The target is a bacterial ChrR-like cupin domain-containing protein, and the sequence used here may represent a single domain of it. The site of interest is a patch of surface made of beta strands and their neighbouring loops.

Target sequence: MAKKQQEIHEVESIPWRPVENCPGVYEKILNYDPETGSVTRLLKYEPGTRTEEVLVHDFYEEILVLEGTLIDVRKNLVFKKGYYGYRHPGMEHGPYYSPDGMITFEIRTYECKKDKGHGEVESDDRG

The starting design is a 74-residue minibinder: QNKIVTKERQDLIVVALSMLVSEERALKAAEEYKKKYKNKKLLKKVLKFGKEAKKKGMDPQEVLQELNEIIDAQ

Here is the predicted structure of the unmutated complex.
């Protein structure tokens, strides 16, 4: 089952929801694939929001900064409105700090299970 | 290569960038820094730099570049 089809629609009135265990971080889920867990969302940091850990994900992720400033304090990179990024699984990123707050558009995509169907004979034996 | 531990550098970056928002936020970040590290002399330099950066209207990328030079000189 893929992400549901949706017409172009207004999203500004959709409420922001807090991201669990992430003070100052909110999201709007715009679309979601329940079979893979792939997500399209907006993500928001309140001004002064800081994350503490280096993040590593098991998904592909596209990011476009729509507003504000997002800083990777480990890599010393400043991202502003109009910046685009694409992460492969395993890419280290963060910790982040947003002095004036920020909003991003993000797509998380999982590319798993393709080889399990066809490589089952070999990969199951090797793990 | 880096004589200041990576985590300490990150915490000092937050102190300096917080000053661009307000002195109150910078002082809160500085208190968190003091709980973890003993380098009060460097912290004072970073706070002073942050105040100057705010007064000059430096953007965050400029702040990061100059701050890392300050830290590397230690």
């Amino acid at each position: 089952m893929a992400k549901k089809q949706q017409e172009i629609h207004e999203v500004e009135s959709i409420p922001w929801r807090p991201v669990e265990n992430c003070p100052g971080v909110y999201e709007k889920i715009l679309n979601y694939d329940p079979e893979t867990g792939s997500v399209t969302r907006l993500l928001k940091y309140e001004p002064g929001t800081r994350t503490e850990e280096v993040l590593v994900h098991d998904f592909y992720e596209e990011i476009l900064v729509l507003e504000g400033t997002l800083i990777d304090v480990r890599k010393n990179l400043v991202f502003k409105k109009g910046y685009y990024g694409y992460r492969h699984p395993g890419m280290e990123h963060g910790p982040y700090y947003s002095p004036d707050g920020m909003i991003t558009f993000e797509i998380r995509t999982y590319e798993c299970k393709k080889d399990k169907g066809h490589g089952e004979v070999e990969s199951d034996d090797r793990g | 290569q880096n004589k200041i531990v990576t985590k300490e550098r990150q915490d000092l970056i937050v102190v300096a960038l917080s000053m661009l928002v307000s002195e109150e936020r910078a002082l809160k970040a500085a208190e968190e820094y003091k709980k973890k590290y003993k380098n009060k002399k460097l912290l004072k330099k970073v706070l002073k730099f942050g105040k100057e950066a705010k007064k000059k209207g430096m953007d965050p990328q400029e702040v990061l570049q100059e701050l890392n030079e300050i830290i590397d000189a230690q």

All structures and binding effects described here are computed predictions, not measurements. Each step makes one or more replacements in the parent sequence, meaning the best design up to that point, and is judged against it.

## Step 1: Q10->D/S18->F

Both replacements fall in helix 1 of the binder. The starting design has no reliably placed complex, so neither Q10 nor S18 can be assigned a partner on the target. Next to the parent sequence, the Q10->D/S18->F variant is predicted to bind worse. It also lacks a dependable pose, so contacts cannot explain the decline, and neither replacement can be singled out. Both are dropped.

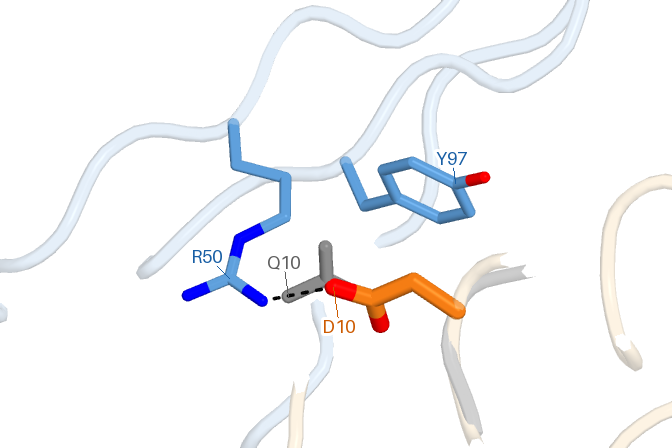
Q10->D near target R50 and Y97, with the old binder overlaid on the new pose, the old side chain in gray, the new one in orange and target residues in blue. Only one of the repeated predictions is pictured each time, with dashes for its possible hydrogen bonds; the text follows the consensus of the predictions, so the two can differ.

## Step 2: K7->R

This exchanges one positive side chain for another in helix 1, where K7 has no assignable contacts. With K7->R in place, the binder is expected to roughly match the parent sequence. Its placement on the target remains uncertain, and the starting design stays the parent.

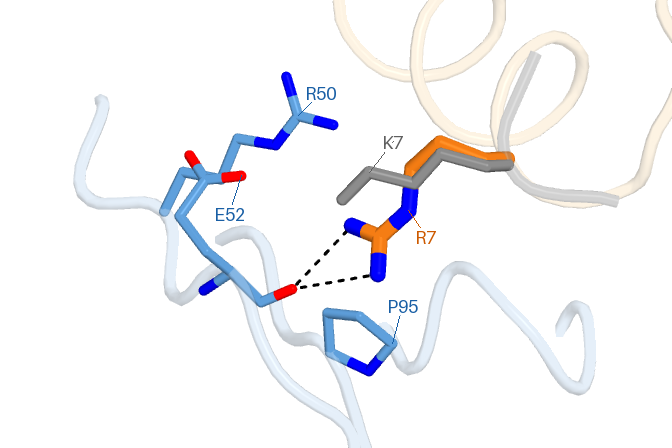
K7->R, shown with target R50, E52 and P95.

## Step 3: Q10->F

The polar Q10, still without a defined partner, becomes an aromatic residue. With the parent sequence as the baseline, Q10->F greatly raises predicted affinity. The binder now adopts a well-defined pose in which F10 lies against target R50, V73, P95 and Y97.

These residues offer plenty of surface for a ring: valine and proline are nonpolar, tyrosine is aromatic, and arginine has a hydrocarbon stem and a flat charged tip. Phenylalanine probably anchors the binder by covering them together. Q10->F is carried forward.

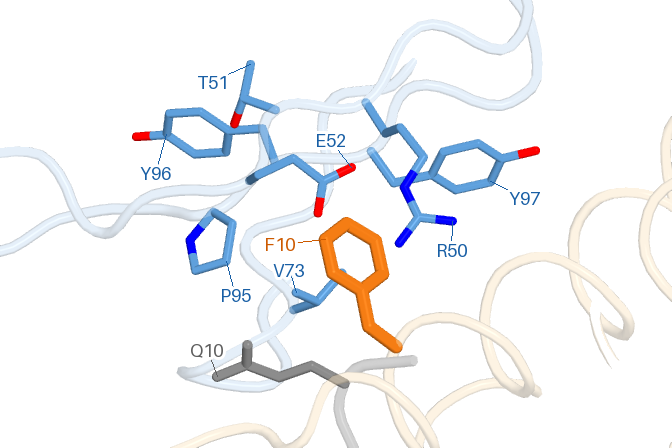
Q10->F among target residues including R50, V73, P95 and Y97.

## Step 4: K3->Q/F10->Q

K3, in the binder's N-terminal loop, rests against target R74 and shares a backbone hydrogen bond with it. F10 occupies the patch formed by target R50, V73, P95 and Y97. When K3->Q/F10->Q is applied, modelled binding weakens sharply, and the binder no longer has a trustworthy pose. Losing the ring is the likely cause, given step 3, although this pair alone cannot separate the two replacements. The parent is retained.

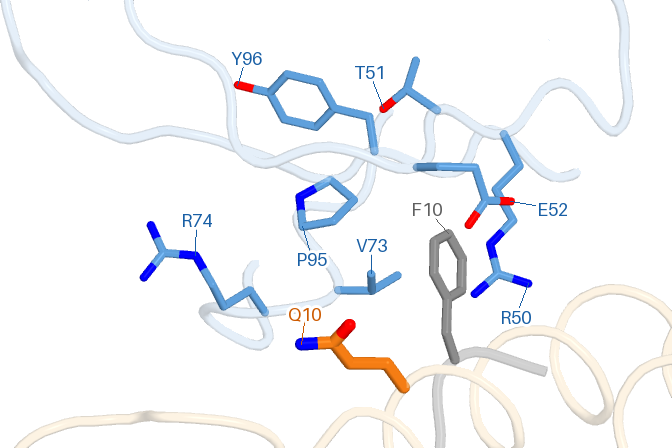
F10->Q with surrounding target residues, including R50, V73, R74 and P95.

## Step 5: L64->I

L64 in helix 4 leans on target N76, and isoleucine moves its branch point closer to the backbone. When introduced into this binder, L64->I is predicted to impair binding.

I64 still meets N76, but other contacts shift. Binder P60 gains contact with target I71, and binder Q61 gains a backbone hydrogen bond to target N76. Meanwhile binder V5 leaves target V73, and both F10 and R25 of the binder lose their interactions with target Y97. The altered shape may tilt the binder toward helix 4 at the expense of the other side. L64 stays.

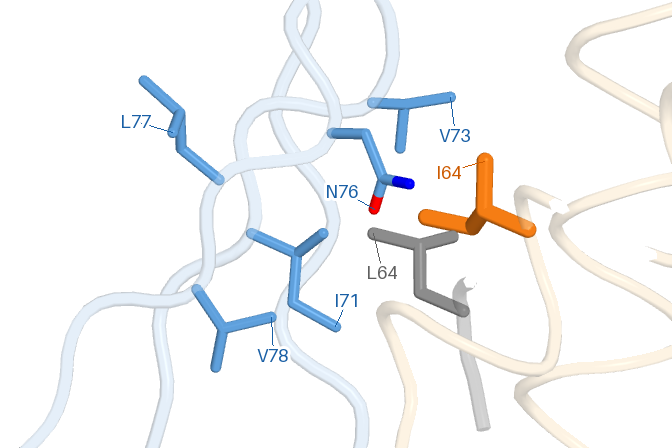
L64->I beside target I71, V73, N76, L77 and V78.

## Step 6: K3->Q

The loop replacement now comes alone, at the lysine that contacts target R74 through packing and a backbone hydrogen bond. If the binder is given K3->Q, it is expected to bind about as well as before. Q3 only grazes R74, which suggests that the lysine's contact is dispensable and that F10->Q accounts for the loss in step 4. The parent keeps K3.

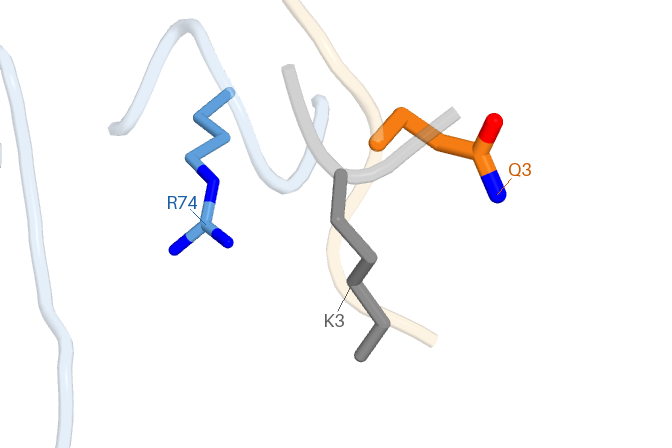
K3->Q next to target R74.

## Step 7: Q61->Y

Q61 in helix 4 hydrogen bonds to the backbone of target N76 and V78 and also sits against V78. Compared with the parent sequence, the Q61->Y variant is predicted to bind worse. Y61 preserves the packing on V78 but makes neither hydrogen bond. A glutamine amide can donate and accept at once, which suits the exposed backbone of a strand, and tyrosine probably cannot reproduce that geometry. The replacement is discarded.

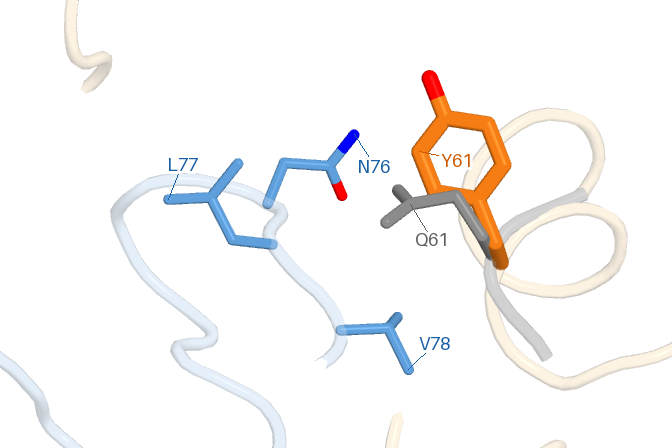
Q61->Y alongside target N76, L77 and V78.

## Step 8: F10->V

A small, branched hydrophobic residue replaces the ring that touches target R50, V73, P95 and Y97. With F10->V in place, the binder falls far short of the parent sequence in predicted binding. No reliable pose remains. Nonpolar character alone appears insufficient here, presumably because valine is too short to span the patch. F10 is kept.

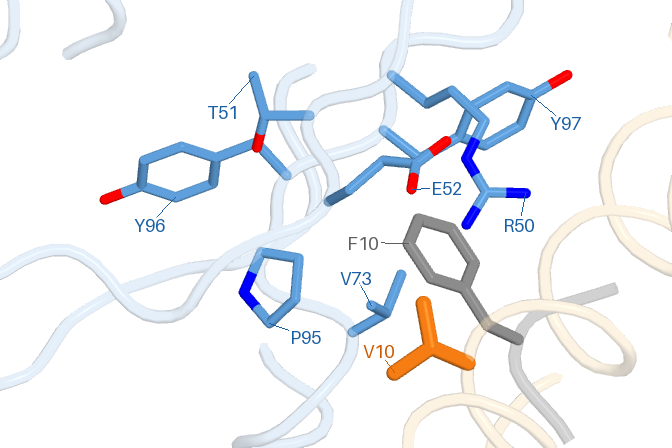
F10->V amid target residues including R50, V73, P95 and Y97.

## Step 9: I13->V/Q61->Y

I13 in helix 1 touches target V73, while Q61 bonds to the backbone of target N76 and V78 and packs against the latter. Relative to the parent sequence, I13->V/Q61->Y greatly lowers computed affinity, and the binder's position becomes uncertain. The drop is larger than for Q61->Y alone, so shortening residue 13 seems to add to the damage, perhaps by loosening helix 1 when helix 4 is already weakened. I13->V is not tested by itself, and neither replacement is kept.

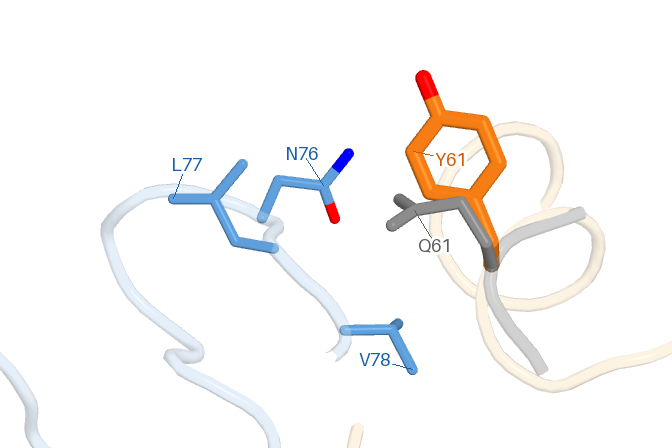
The Q61->Y replacement of this pair, with target N76, L77 and V78.

## Step 10: L17->F

L17, further along helix 1, lies against target I71 and Y97. When L17->F is applied, binding is predicted to strengthen. F17 keeps the contact with I71 and now meets target P99 in place of Y97. Aromatic faces pack well against proline rings, and the larger side chain probably bridges I71 and P99 more fully than leucine can. L17->F joins Q10->F in the parent sequence.

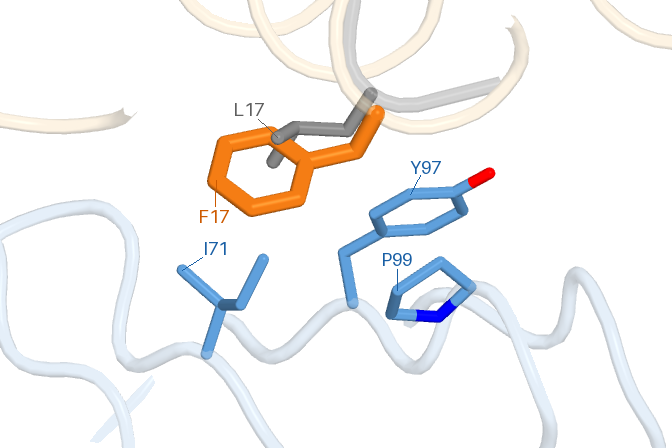
L17->F with target I71, Y97 and P99.

## Step 11: Q61->G/N68->E

Both original residues make hydrogen bonds from helix 4: Q61 to the backbone of target N76 and V78, and N68 to target N76. Introducing Q61->G/N68->E impairs modelled binding.

G61 scarcely reaches V78, and E68 touches N76 without bonding to it. New contacts from binder N2 to target R74 and from binder V5 to target P95 do not make up the difference. The missing hydrogen bonds are a plausible cause, and glycine may also destabilize the helix, but the share of each replacement is unknown. The parent is unchanged.

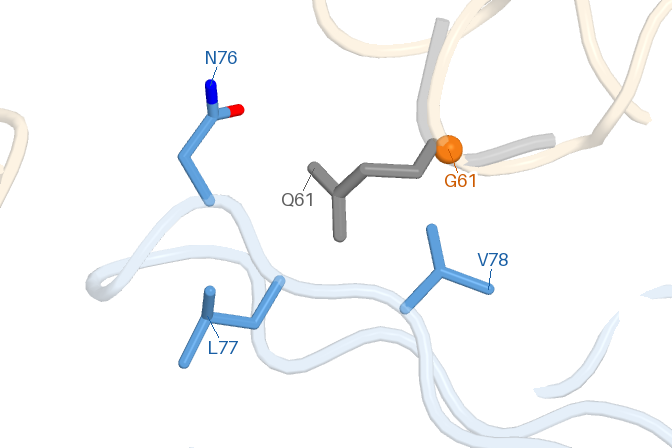
Q61->G opposite target N76, L77 and V78.

## Step 12: D72->E

D72 lies near the end of helix 4 and has no lasting contact with the target. Given D72->E, the binder is predicted to bind much as the parent sequence does. E72 does not engage the target either, so a longer side chain with the same charge probably has little to act on. D72 remains.

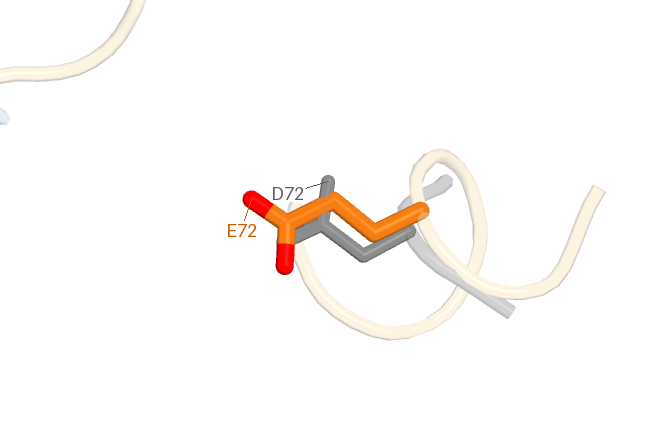
D72->E, with no target residue near enough to be drawn.

## Step 13: V14->I/S18->Y

These residues sit one turn apart in helix 1, and both meet target Y97, V14 by packing and S18 by a hydrogen bond. Next to the parent sequence, the V14->I/S18->Y variant is predicted to bind far worse. It has no dependable pose from which to read contacts. Both side chains grow, so crowding around Y97 is a reasonable guess, as is loss of the serine's bond. Neither replacement is isolated, and both are rejected.

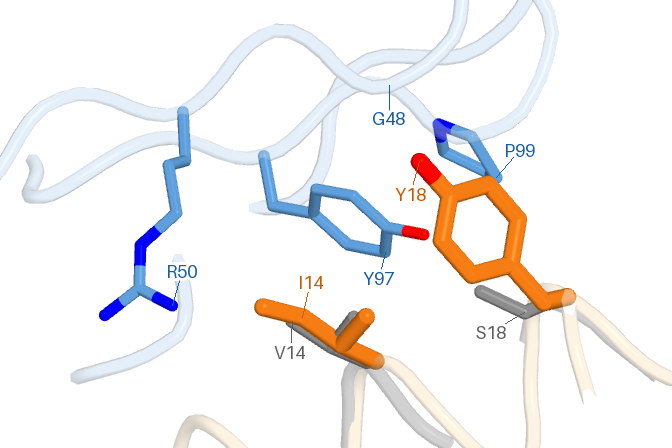
V14->I/S18->Y near target G48, R50, Y97 and P99.

## Step 14: F10->V

This replacement returns in a parent that now carries F17, with F10 still against target R50, V73, P95 and Y97. With F10->V in place, the binder is expected to underperform the parent sequence.

This time a pose survives, but V10 reaches only V73. Binder I13 picks up contact with that same target residue, while binder V5 loses it. The penalty is milder than in step 8, possibly because F17 provides a second anchor, yet valine still leaves most of the patch uncovered. F10 is retained.

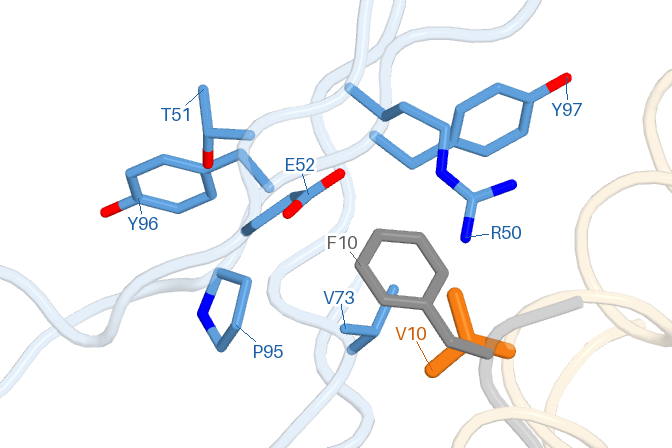
F10->V in the binder carrying F17, with target residues including R50, V73, P95 and Y97.

## Step 15: V21->T

V21 in helix 1 rests on target P99. Threonine has nearly the same shape, with a hydroxyl in place of one methyl group. Against the parent sequence, V21->T lowers predicted affinity.

T21 hydrogen bonds to the backbone of P99 and touches both P99 and target D100. Binder V14 also gains contact with target R50, and binder F17 with target Y97, but the hydrogen bond from binder R25 to Y97 disappears. That loss, or the cost of stripping water from the hydroxyl, may outweigh the additions. A longer list of contacts need not mean a better interface, and V21 stays.

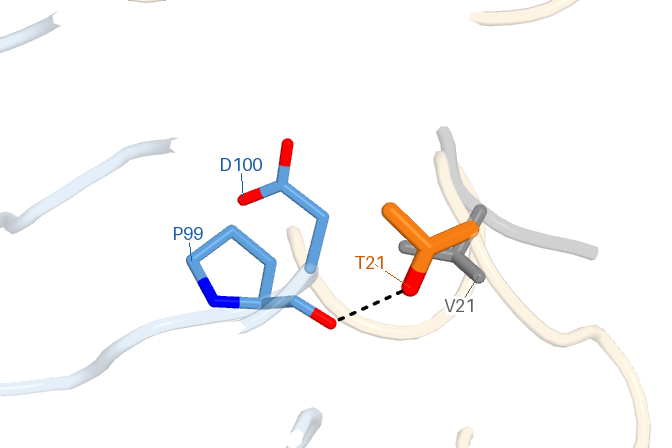
V21->T beside target P99 and D100.

## Step 16: F10->Y/Q65->N

F10 covers target R50, V73, P95 and Y97, whereas Q65 in helix 4 has no consistent partner. When F10->Y/Q65->N is applied, binding is expected to strengthen.

Y10 keeps the ring's packing partners and adds hydrogen bonds to the backbone of target T51 and Y96. N65 forms a hydrogen bond to target N76. Both replacements plausibly help by adding polar interactions while the aromatic anchor is preserved, but neither is tested alone, so the gain belongs to the pair. Both enter the parent sequence.

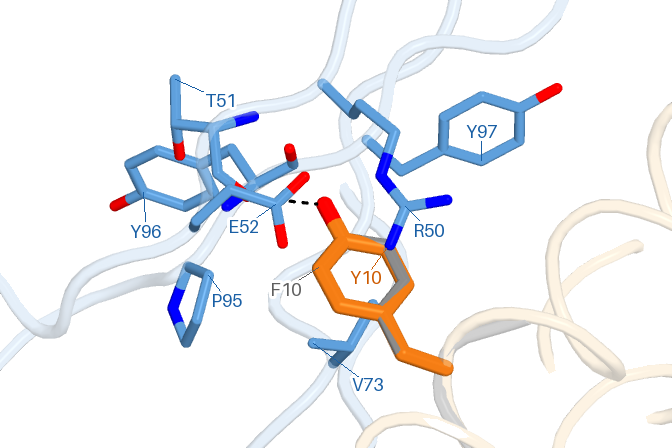
F10->Y with target residues including R50, T51, V73, P95, Y96 and Y97.

## Step 17: K3->Q

In the current parent, the backbone of K3 hydrogen bonds to the backbone of target R74. When introduced into this binder, K3->Q has essentially no effect on predicted binding. Q3 makes only glancing contact with target R74 and N76. As in step 6, this loop position seems to contribute little, and the replacement is not adopted.

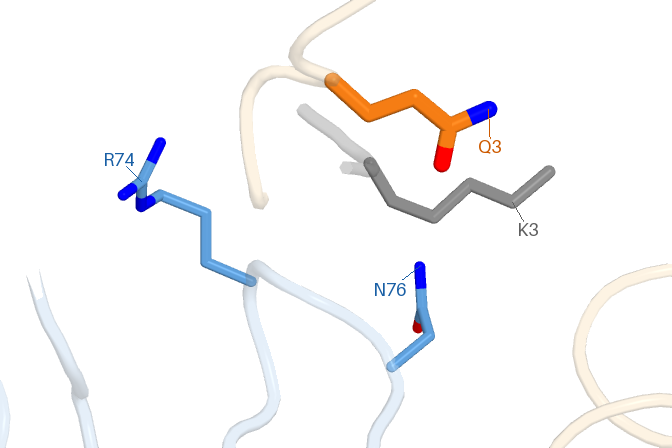
K3->Q near target R74 and N76.

## The resulting design

The best design is the one from step 16. It differs from the start by Q10->Y/L17->F/Q65->N, has a confidently modelled interface, and is predicted to bind far better than the starting design.

Final sequence: QNKIVTKERYDLIVVAFSMLVSEERALKAAEEYKKKYKNKKLLKKVLKFGKEAKKKGMDPQEVLNELNEIIDAQ

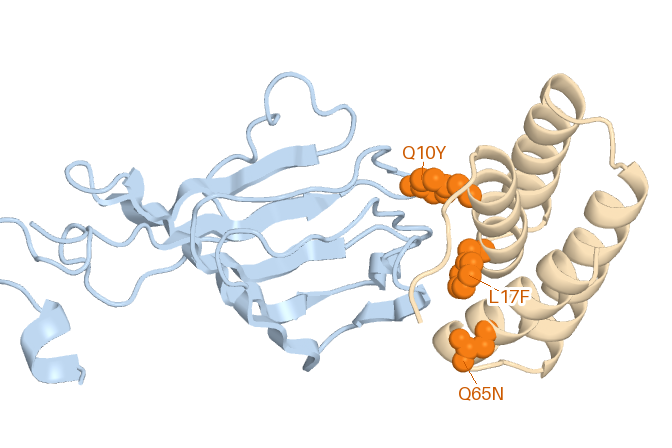
The whole final complex, with the target in pale blue, the binder in pale orange and side chains that differ from the start as orange spheres.

## What this target wants from a binder

Above all, the predictions favor an aromatic ring at binder position 10, covering target R50, V73, P95 and Y97. Phenylalanine is enough to establish a pose, and tyrosine, favored together with N65, also reaches the backbone of target T51 and Y96. A second ring at position 17, against target I71 and P99, is preferred to leucine.

Around these rings, the favored design keeps nonpolar I13 on target V73 and V21 on target P99 and D100. Compact V14 and S18 sit next to target Y97, which also hydrogen bonds to binder R25. That bond is lost in two variants with weaker predicted binding, so it may be worth protecting.

Along helix 4, the predictions favor amide side chains: Q61 for the backbone of target N76 and V78, and N65 and N68 for target N76, with L64 packing beside them. The model also shows salt bridges from binder D11 to target R50 and from binder D59 to target K80, though no step tests them. Positions 3 and 72 tolerate the replacements tried but gain nothing from them.

The predictions argue against glutamine or valine at position 10, tyrosine at 61, isoleucine at 64 and threonine at 21. On the weaker evidence of paired replacements, they also discourage shortening residue 13, adding bulk at 14 and 18, and giving up the amides at 61 and 68 together.